Mutational analysis of an antibody Fv modelled against a Moorena calcium-binding protein

The target is a calcium-binding protein, or possibly one domain of it, from an unclassified Moorena. Its site combines an extended loop with strands that include the C-terminal end of the chain. All structures and binding outcomes described here are predictions from modelled complexes, not measurements.

Target sequence: MAVVLGVAGLDSIMGFIGGQDRISLEQDTFTALTGTSSGGLDSSEWAVVSDNSQVESSGALIVYNSNTGDLFYNQNGSAGGLGSGAQFATIDTSTSVDFSDFEIV

Starting Fv: VH: QVQLQQSGAEVKKPGESLKISCEASGYTSTSLWIGWVRQMPGKGLEWMGIIHVGDGVTRYSPPFQGQVTITADRSITTAYLEWSSLKASDTAMYYCARRLKGEEGRALDPWGQGTLVTVSS VL: DIQMTQSPDSLAVSLGERATINCESSQTLLQEYYQKNLLAWYQQKPGQPPKLLISWASTRASGVPDRFSGSGSGTSFTLTISSLQAEDVAVYYCQQSYQYPYTFGQGTRLEIK

Here is the predicted structure of the unmutated complex.
Amino acid sequence: MAVVLGVAGLDSIMGFIGGQDRISLEQDTFTALTGTSSGGLDSSEWAVVSDNSQVESSGALIVYNSNTGDLFYNQNGSAGGLGSGAQFATIDTSTSVDFSDFEIV
Amino acid sequence: QVQLQQSGAEVKKPGESLKISCEASGYTSTSLWIGWVRQMPGKGLEWMGIIHVGDGVTRYSPPFQGQVTITADRSITTAYLEWSSLKASDTAMYYCARRLKGEEGRALDPWGQGTLVTVSS
Amino acid sequence: DIQMTQSPDSLAVSLGERATINCESSQTLLQEYYQKNLLAWYQQKPGQPPKLLISWASTRASGVPDRFSGSGSGTSFTLTISSLQAEDVAVYYCQQSYQYPYTFGQGTRLEIK
């Protein structure tokens, strides 16, 4: 099942199953994303961290904290702060989550 | 109703710089994408690139990467197309167009009226 | 990059007759979430900017006459003008917005026979 994340507020994604469920990211909100030729999130745009303090320094545009389930849009990459980005979701899952679980719409 | 107004026609010599503009009015969305399209005399449409006016994110078609610069001023909802050194081969009609949202199929609507750029010695 | 190929390059059609223009992409344009194709058609009359006719391969833009219709899916698409009018003399372009860089077909010139 696909969940479209586009705007406004912090979404809670419950019962997510990596490898089966999909998270769709609206390009009109996540403007810095380019993705792959198949419409998915590129691996260079994705990172997993264990602590939210690591998010702002990441070079990735979509950063996932595997300990908390938090998802961040790191709009300015490795530059300080998040630019125009923010936390946009929390994923409740017992599975791993990877860039292949995302698509750009 | 969104309208795009482009700056007027330009007659330039090779080596001169140029910056043409595309001003959006009637805009009601927080997200605005403006694309630039070249049409050389008697030729088809060529997508040059696009900018998100709100945050400055740009994408270029490869032939135009490094050849032109696309910028924006969000305070006046205006996109720009700039050459640092014009060539005779830059002679063309240049259109701007708003890219519609993903749910509207990312089509280009509306289009500006065009800016004719003539580069000759 | 996605290549967009139109056929024919030009055609002449009698007033009131059907005109058909084809567009082929080098890869699928289907957006899986929306289950629709990221393919648009534009009309450019002499001396004018292009005008959007069709988005999502088959959705007519506001103000576009019913005689214009789009069809197709995947990699093969068609623009049909069911009853050609004199004002339909133009160049028609298809365009993909599936991935950057967006690309146009080479254009099809439509004339009155």

Heavy- and light-chain residues carry the prefixes H: and L:, with sequential numbering along each chain, and target residues have no prefix. Initially the heavy chain meets the loop from Gln27 to Thr34, while the light chain reaches Gln27, Ser37 and both termini. Each trial mutates the reference, meaning the best design so far.

(1) H:Lys101His/L:Tyr100Thr replaces a lysine that grazes Asp28 and a tyrosine resting on Gln27. The prediction is no change in binding. H:His101 packs against Asp28, while L:Thr100 has no lasting contact. The light-chain ring may be dispensable, or its loss may be offset. The starting design remains the reference.

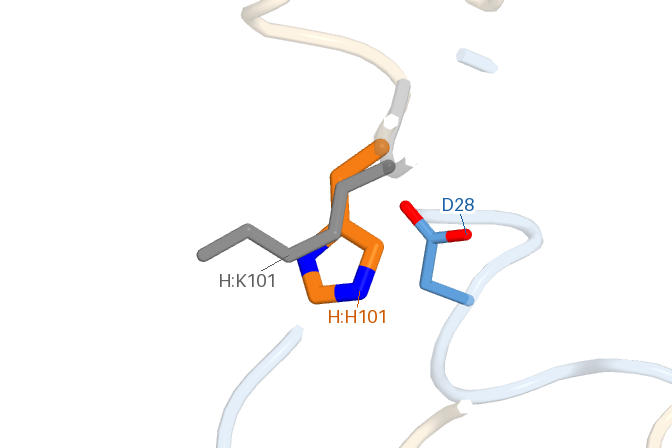
H:Lys101His beside Asp28, with the old side chain gray, the new one orange and target residues blue, as in every close-up. Here and below, any dashes link polar atoms that lie close in one sampled model; the description keeps to bonds found in a majority of the models.

(2) H:Arg99Ser/L:Tyr33Gly alters an arginine that hydrogen-bonds to Gln27 and forms a salt bridge with Asp28, and a tyrosine lying against Ala2, Val4 and Val105. Against the reference, predicted binding is far worse, and no reliable complex emerges. Serine cannot balance the charge of Asp28 and glycine offers no side chain for packing, so either loss could be responsible.

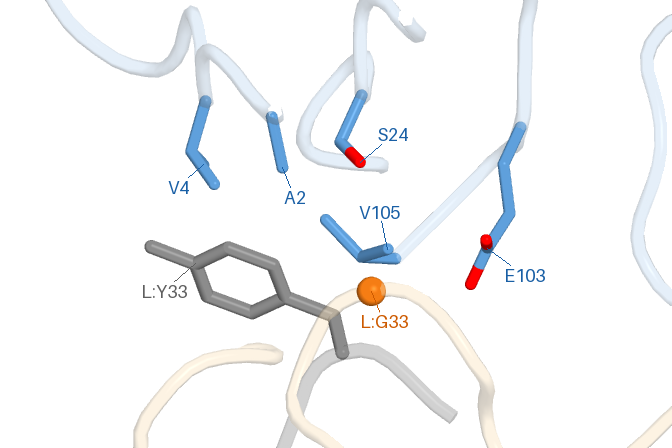
L:Tyr33Gly with Ala2, Val4, Ser24, Glu103 and Val105.

(3) H:Gly102Lys/L:Tyr98Glu changes a glycine whose backbone hydrogen-bonds to Asp28 and a tyrosine that skims Ser37 to Gly39. The result is a large predicted regression from the reference, with no dependable placement on the target. Both mutations introduce charge, which is costly to bury without a partner, but the original contacts do not identify the cause.

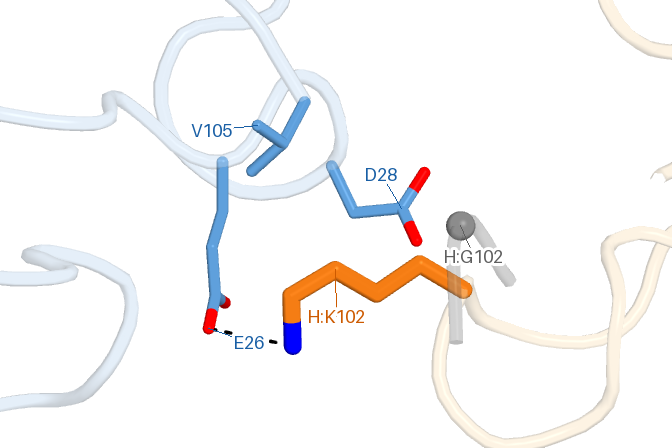
H:Gly102Lys with Glu26, Asp28 and Val105.

(4) H:His52Tyr/L:Tyr100Phe exchanges the rings that pack on Thr31 and Gln27, respectively. No change in binding is expected. Each new ring keeps its predecessor's partner, suggesting that neither the imidazole nor the tyrosine hydroxyl is essential. Neither mutation is retained.

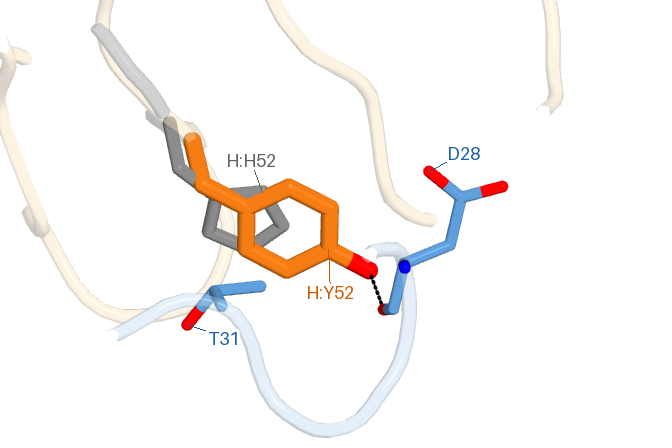
H:His52Tyr with Asp28 and Thr31.

(5) L:Tyr98Thr/L:Gln99His replaces the tyrosine skimming Ser37 to Gly39 and a glutamine packed against Ser37. Relative to the reference, the pair is predicted to bind better. L:Thr98 only brushes Ser37, but L:His99 lies along Thr34, Thr36 and Ser37 and hydrogen-bonds to the Thr36 backbone. Elsewhere, L:Gln31 gains a hydrogen bond to the Ile104 backbone. A compact polar ring plausibly suits this loop of small residues, although its contribution is not isolated. Both mutations enter the reference.

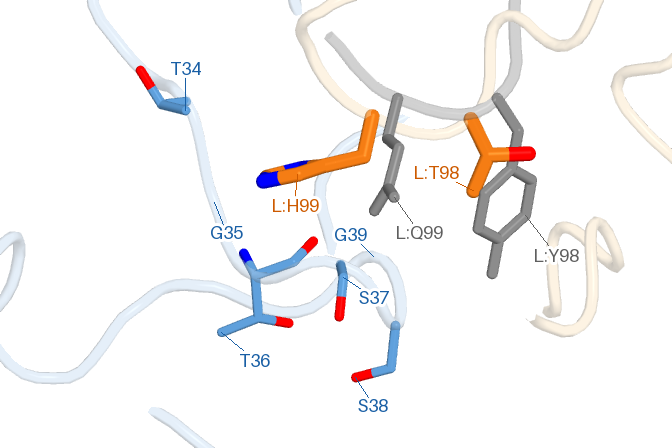
L:Gln99His and L:Tyr98Thr beside the loop from Thr34 to Gly39.

(6) H:Arg106Phe/L:Gln31Leu substitutes an arginine at the fringe of Gln27, Ile104 and Val105, and the glutamine bonded to the Ile104 backbone. This is a large step back in predicted binding, and the modelled arrangement is uncertain. Neither new side chain can donate a hydrogen bond, so their combination may leave polar groups at the target's C-terminus unsatisfied.

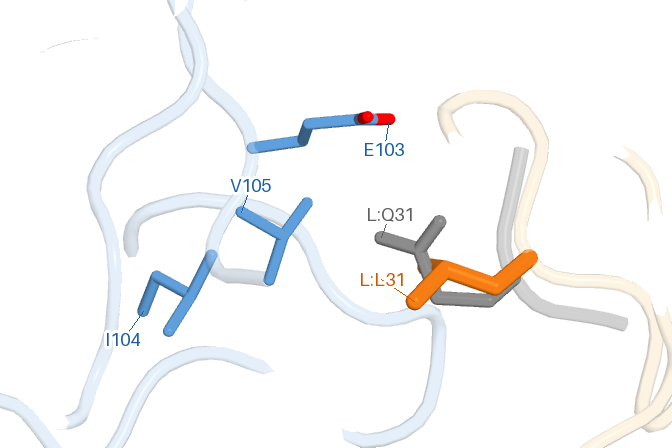
L:Gln31Leu with Glu103, Ile104 and Val105.

(7) H:Asp55Asn/L:His99Arg changes an aspartate hydrogen-bonded to Thr31 and the histidine lying along Thr34, Thr36 and Ser37. A much worse binder is predicted, without a credible binding geometry. Asparagine may accept the Thr31 hydrogen bond less well, and a long, charged arginine may fit the loop poorly. The two effects cannot be separated.

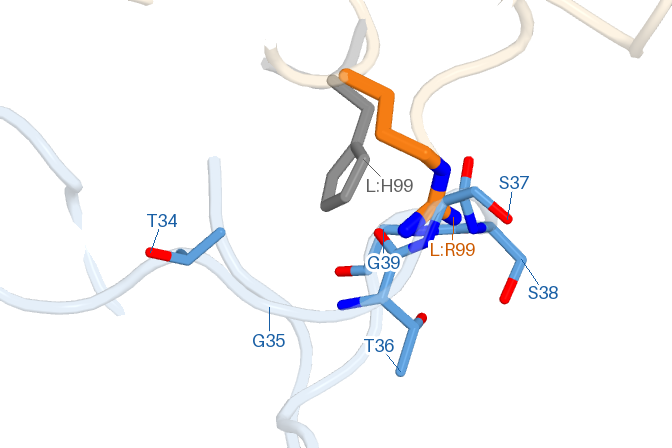
L:His99Arg, overlaid on the reference pose, with Thr34 to Gly39.

(8) L:Gln31Tyr/L:Tyr34Phe replaces the glutamine bonded to the Ile104 backbone and a tyrosine that just reaches Val105. Compared with the reference, the mutant is computed to bind far worse, and its position on the target is unresolved. Tyrosine may be too bulky at L:31, although the hydroxyl lost at L:34 could also matter.

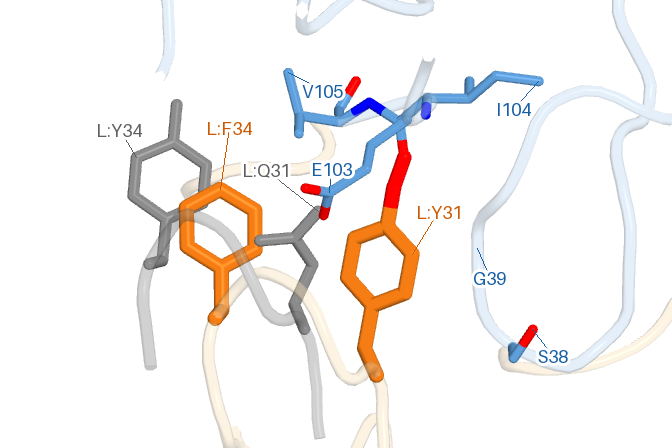
L:Gln31Tyr and L:Tyr34Phe with Ser38, Gly39 and Glu103 to Val105.

(9) H:Asp55Arg/L:Tyr100Asn alters the aspartate bonded to Thr31 and a tyrosine now only marginally touching Gln27 and Thr34. The prediction is a steep regression from the reference, with no trustworthy complex. Since L:100 accepted threonine in trial 1, suspicion falls on H:55. Both replacements tried there remove its negative charge and accompany large losses, though neither is tested alone.

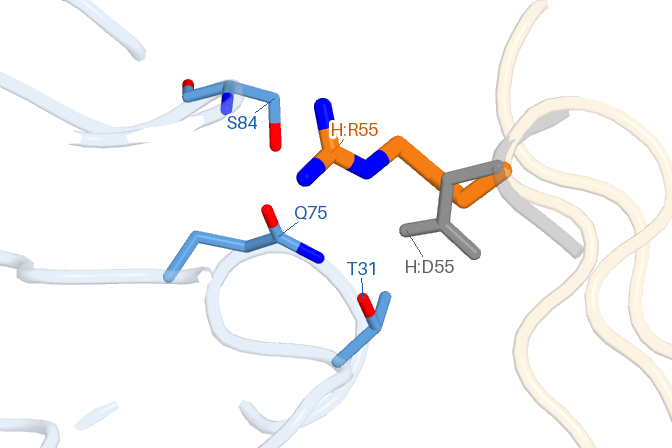
H:Asp55Arg, overlaid on the reference pose, with Thr31, Gln75 and Ser84.

(10) L:Gln31Met/L:Tyr33Arg changes the glutamine bonded to Ile104 and the tyrosine packed on Val4 and Val105. Predicted binding is essentially unchanged. L:Met31 trades the hydrogen bond for packing on Val105, and L:Arg33 still covers both valines, probably with its aliphatic portion. The Ile104 bond thus appears replaceable, and flexible methionine may fit where leucine and tyrosine do not. The reference stands.

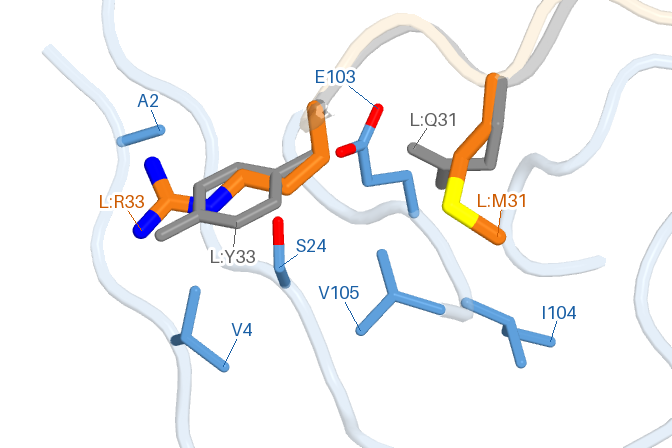
L:Tyr33Arg and L:Gln31Met with Ala2, Val4, Ser24 and Glu103 to Val105.

(11) H:Trp33Phe/L:Tyr34Phe replaces a tryptophan that hydrogen-bonds to Asp28 and packs on Thr31, and the tyrosine bordering Val105. Against the reference, the pair is predicted to bind worse. H:Phe33 packs on Asp28 and Thr31 but lacks the indole NH, and H:Ser31 also loses its bond to the Asp28 backbone, while H:Arg59 gains contacts. Poorer hydrogen bonding around Asp28 is a likely cause. However, L:Phe34, still barely reaching Val105, also appears in trial 8 and may contribute.

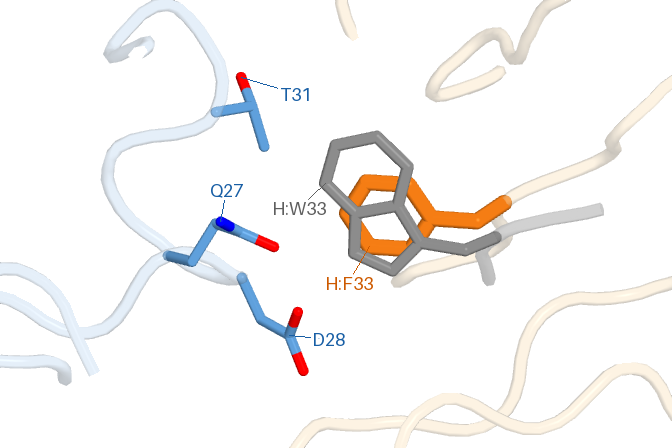
H:Trp33Phe with Gln27, Asp28 and Thr31.

(12) H:His52Lys/L:Tyr33Ile substitutes the histidine on Thr31 and the tyrosine on Val4 and Val105. The model indicates no change from the reference in binding, although the Fv sits differently. H:Lys52 hydrogen-bonds to Gln27 and forms a salt bridge with Asp28, while L:Ile33 packs on Val3 and Val4. The new contacts apparently just compensate for those given up, and the mutations are not kept.

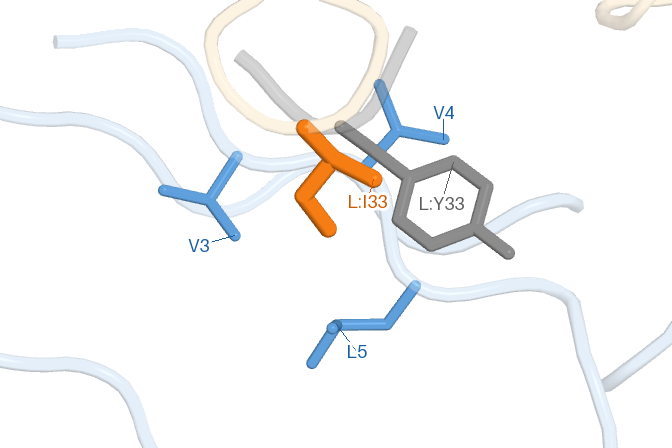
L:Tyr33Ile with Val3, Val4 and Leu5, the reference binder overlaid on the new pose.

(13) H:Ser31Thr/L:Tyr100Lys changes a serine hydrogen-bonded to the Asp28 backbone and the tyrosine at the edge of Gln27 and Thr34. A far worse binder is expected, and no convincing pose is found. The added methyl group could crowd Asp28, or lysine could bring unwelcome charge near H:Arg59 and H:Arg99, but the contacts do not settle this.

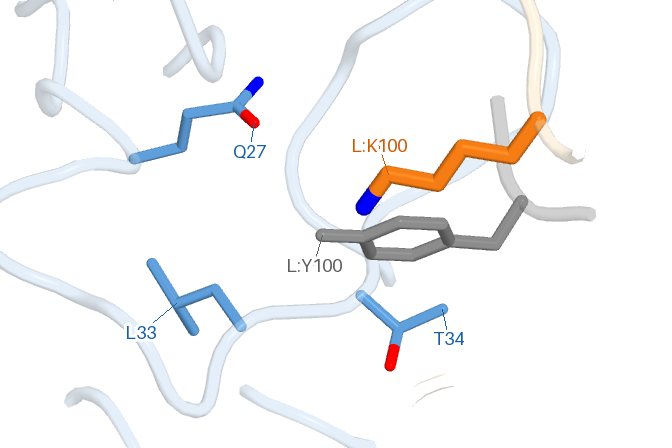
L:Tyr100Lys with Gln27, Leu33 and Thr34.

(14) L:Glu32Tyr/L:Tyr34Lys replaces a glutamate that grazes the target's Glu103 and the tyrosine bordering Val105. Relative to the reference, modelled binding is better. L:Tyr32 packs on Arg22, and its backbone and that of L:Tyr33 hydrogen-bond to Glu103, whereas L:Lys34 has no persistent partner. H:Arg106 gains a bond to the Ile104 backbone as L:Gln31 loses its own. Together the mutations make CDR-L1 more positive, which probably eases its approach to Glu103. Both are carried forward.

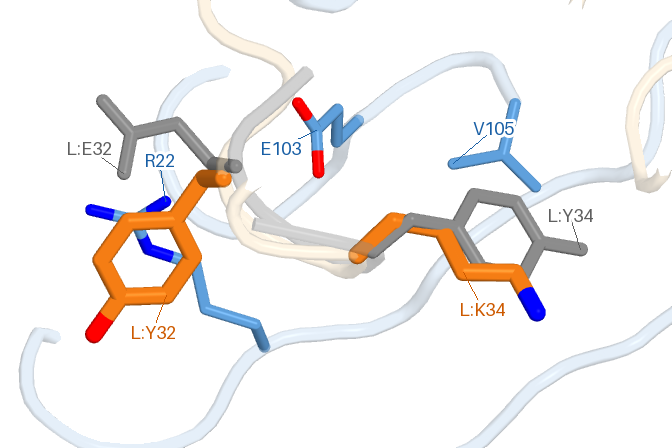
L:Glu32Tyr and L:Tyr34Lys with Arg22, Glu103 and Val105.

(15) H:Gly102Trp/L:Gln31His alters the glycine whose backbone bonds to Asp28 and the glutamine, now packed on Val105. The outcome is a predicted improvement on the reference. H:Trp102 gives up the Asp28 bond and covers Val105, while L:His31 packs on Gly39 and hydrogen-bonds to the backbones of Gly39 and Ile104. L:Tyr32 shifts from Arg22 to Ser38. The indole probably supplies a nonpolar surface that lysine could not in trial 3, and histidine seems suited to bridging loop and strand. The credit is shared, and both mutations join the reference.

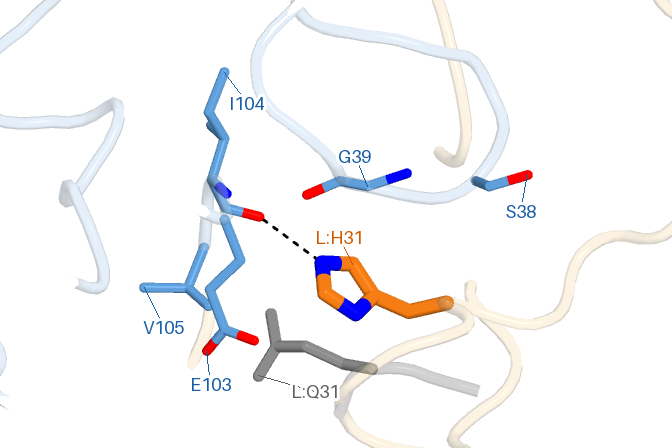
L:Gln31His with Ser38, Gly39 and Glu103 to Val105.

(16) H:Arg59Leu/L:Tyr32Phe changes an arginine that hydrogen-bonds to the Ala32 backbone and packs on Thr34, and a tyrosine that packs on Ser38 and pairs with its backbone. Predicted binding is far worse, with no well-defined complex. Phenylalanine could in principle preserve the Ser38 contacts, whereas leucine cannot bond to Ala32, making the arginine the likelier, though unproven, loss.

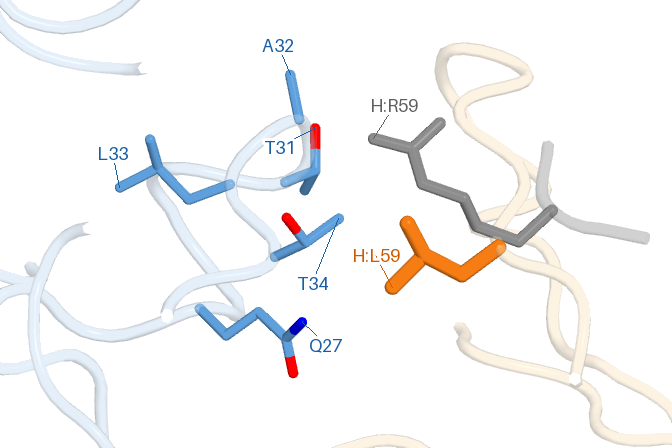
H:Arg59Leu with Gln27 and Thr31 to Thr34.

The best design is therefore that of trial 15, carrying H:Gly102Trp/L:Gln31His/L:Glu32Tyr/L:Tyr34Lys/L:Tyr98Thr/L:Gln99His. It is predicted to bind far better than the starting Fv, through a confidently modelled interface in which L:Lys34 now forms a salt bridge with Glu103.

Final Fv: VH: QVQLQQSGAEVKKPGESLKISCEASGYTSTSLWIGWVRQMPGKGLEWMGIIHVGDGVTRYSPPFQGQVTITADRSITTAYLEWSSLKASDTAMYYCARRLKWEEGRALDPWGQGTLVTVSS VL: DIQMTQSPDSLAVSLGERATINCESSQTLLHYYKQKNLLAWYQQKPGQPPKLLISWASTRASGVPDRFSGSGSGTSFTLTISSLQAEDVAVYYCQQSTHYPYTFGQGTRLEIK

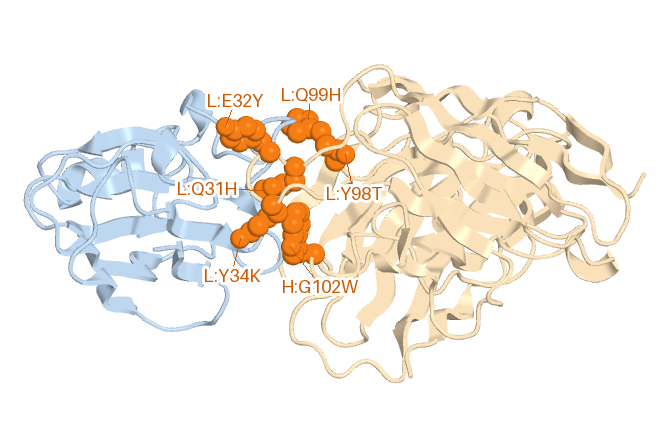
The final complex, with the target pale blue, the binder pale orange and side chains differing from the start as orange spheres.

The predictions favor a binder that holds the target's loop and C-terminal strand together, although paired mutations leave individual assignments tentative. From Gln27 to Thr34, they favor polar partners: a cation (H:Arg99) and hydrogen-bond donors (H:Trp33, H:Ser31) for Asp28, a carboxylate (H:Asp55) for Thr31, and a long donor (H:Arg59) for the Ala32 backbone. From Gly35 to Gly39, they favor compact polar rings that reach the backbone (L:His99, L:His31), with an aromatic residue (L:Tyr32) against Ser38. At the C-terminus, they favor positive charge near Glu103 (L:Lys34), a donor for the Val105 backbone (H:Arg106) and a broad nonpolar face over its side chain (H:Trp102). H:52 and L:33 tolerate several sizeable side chains. The changes to avoid, on these predictions, are stripping the polar groups that face Gln27 to Thr34, placing leucine or tyrosine at L:31, and introducing charge at L:98 to L:100 or H:102.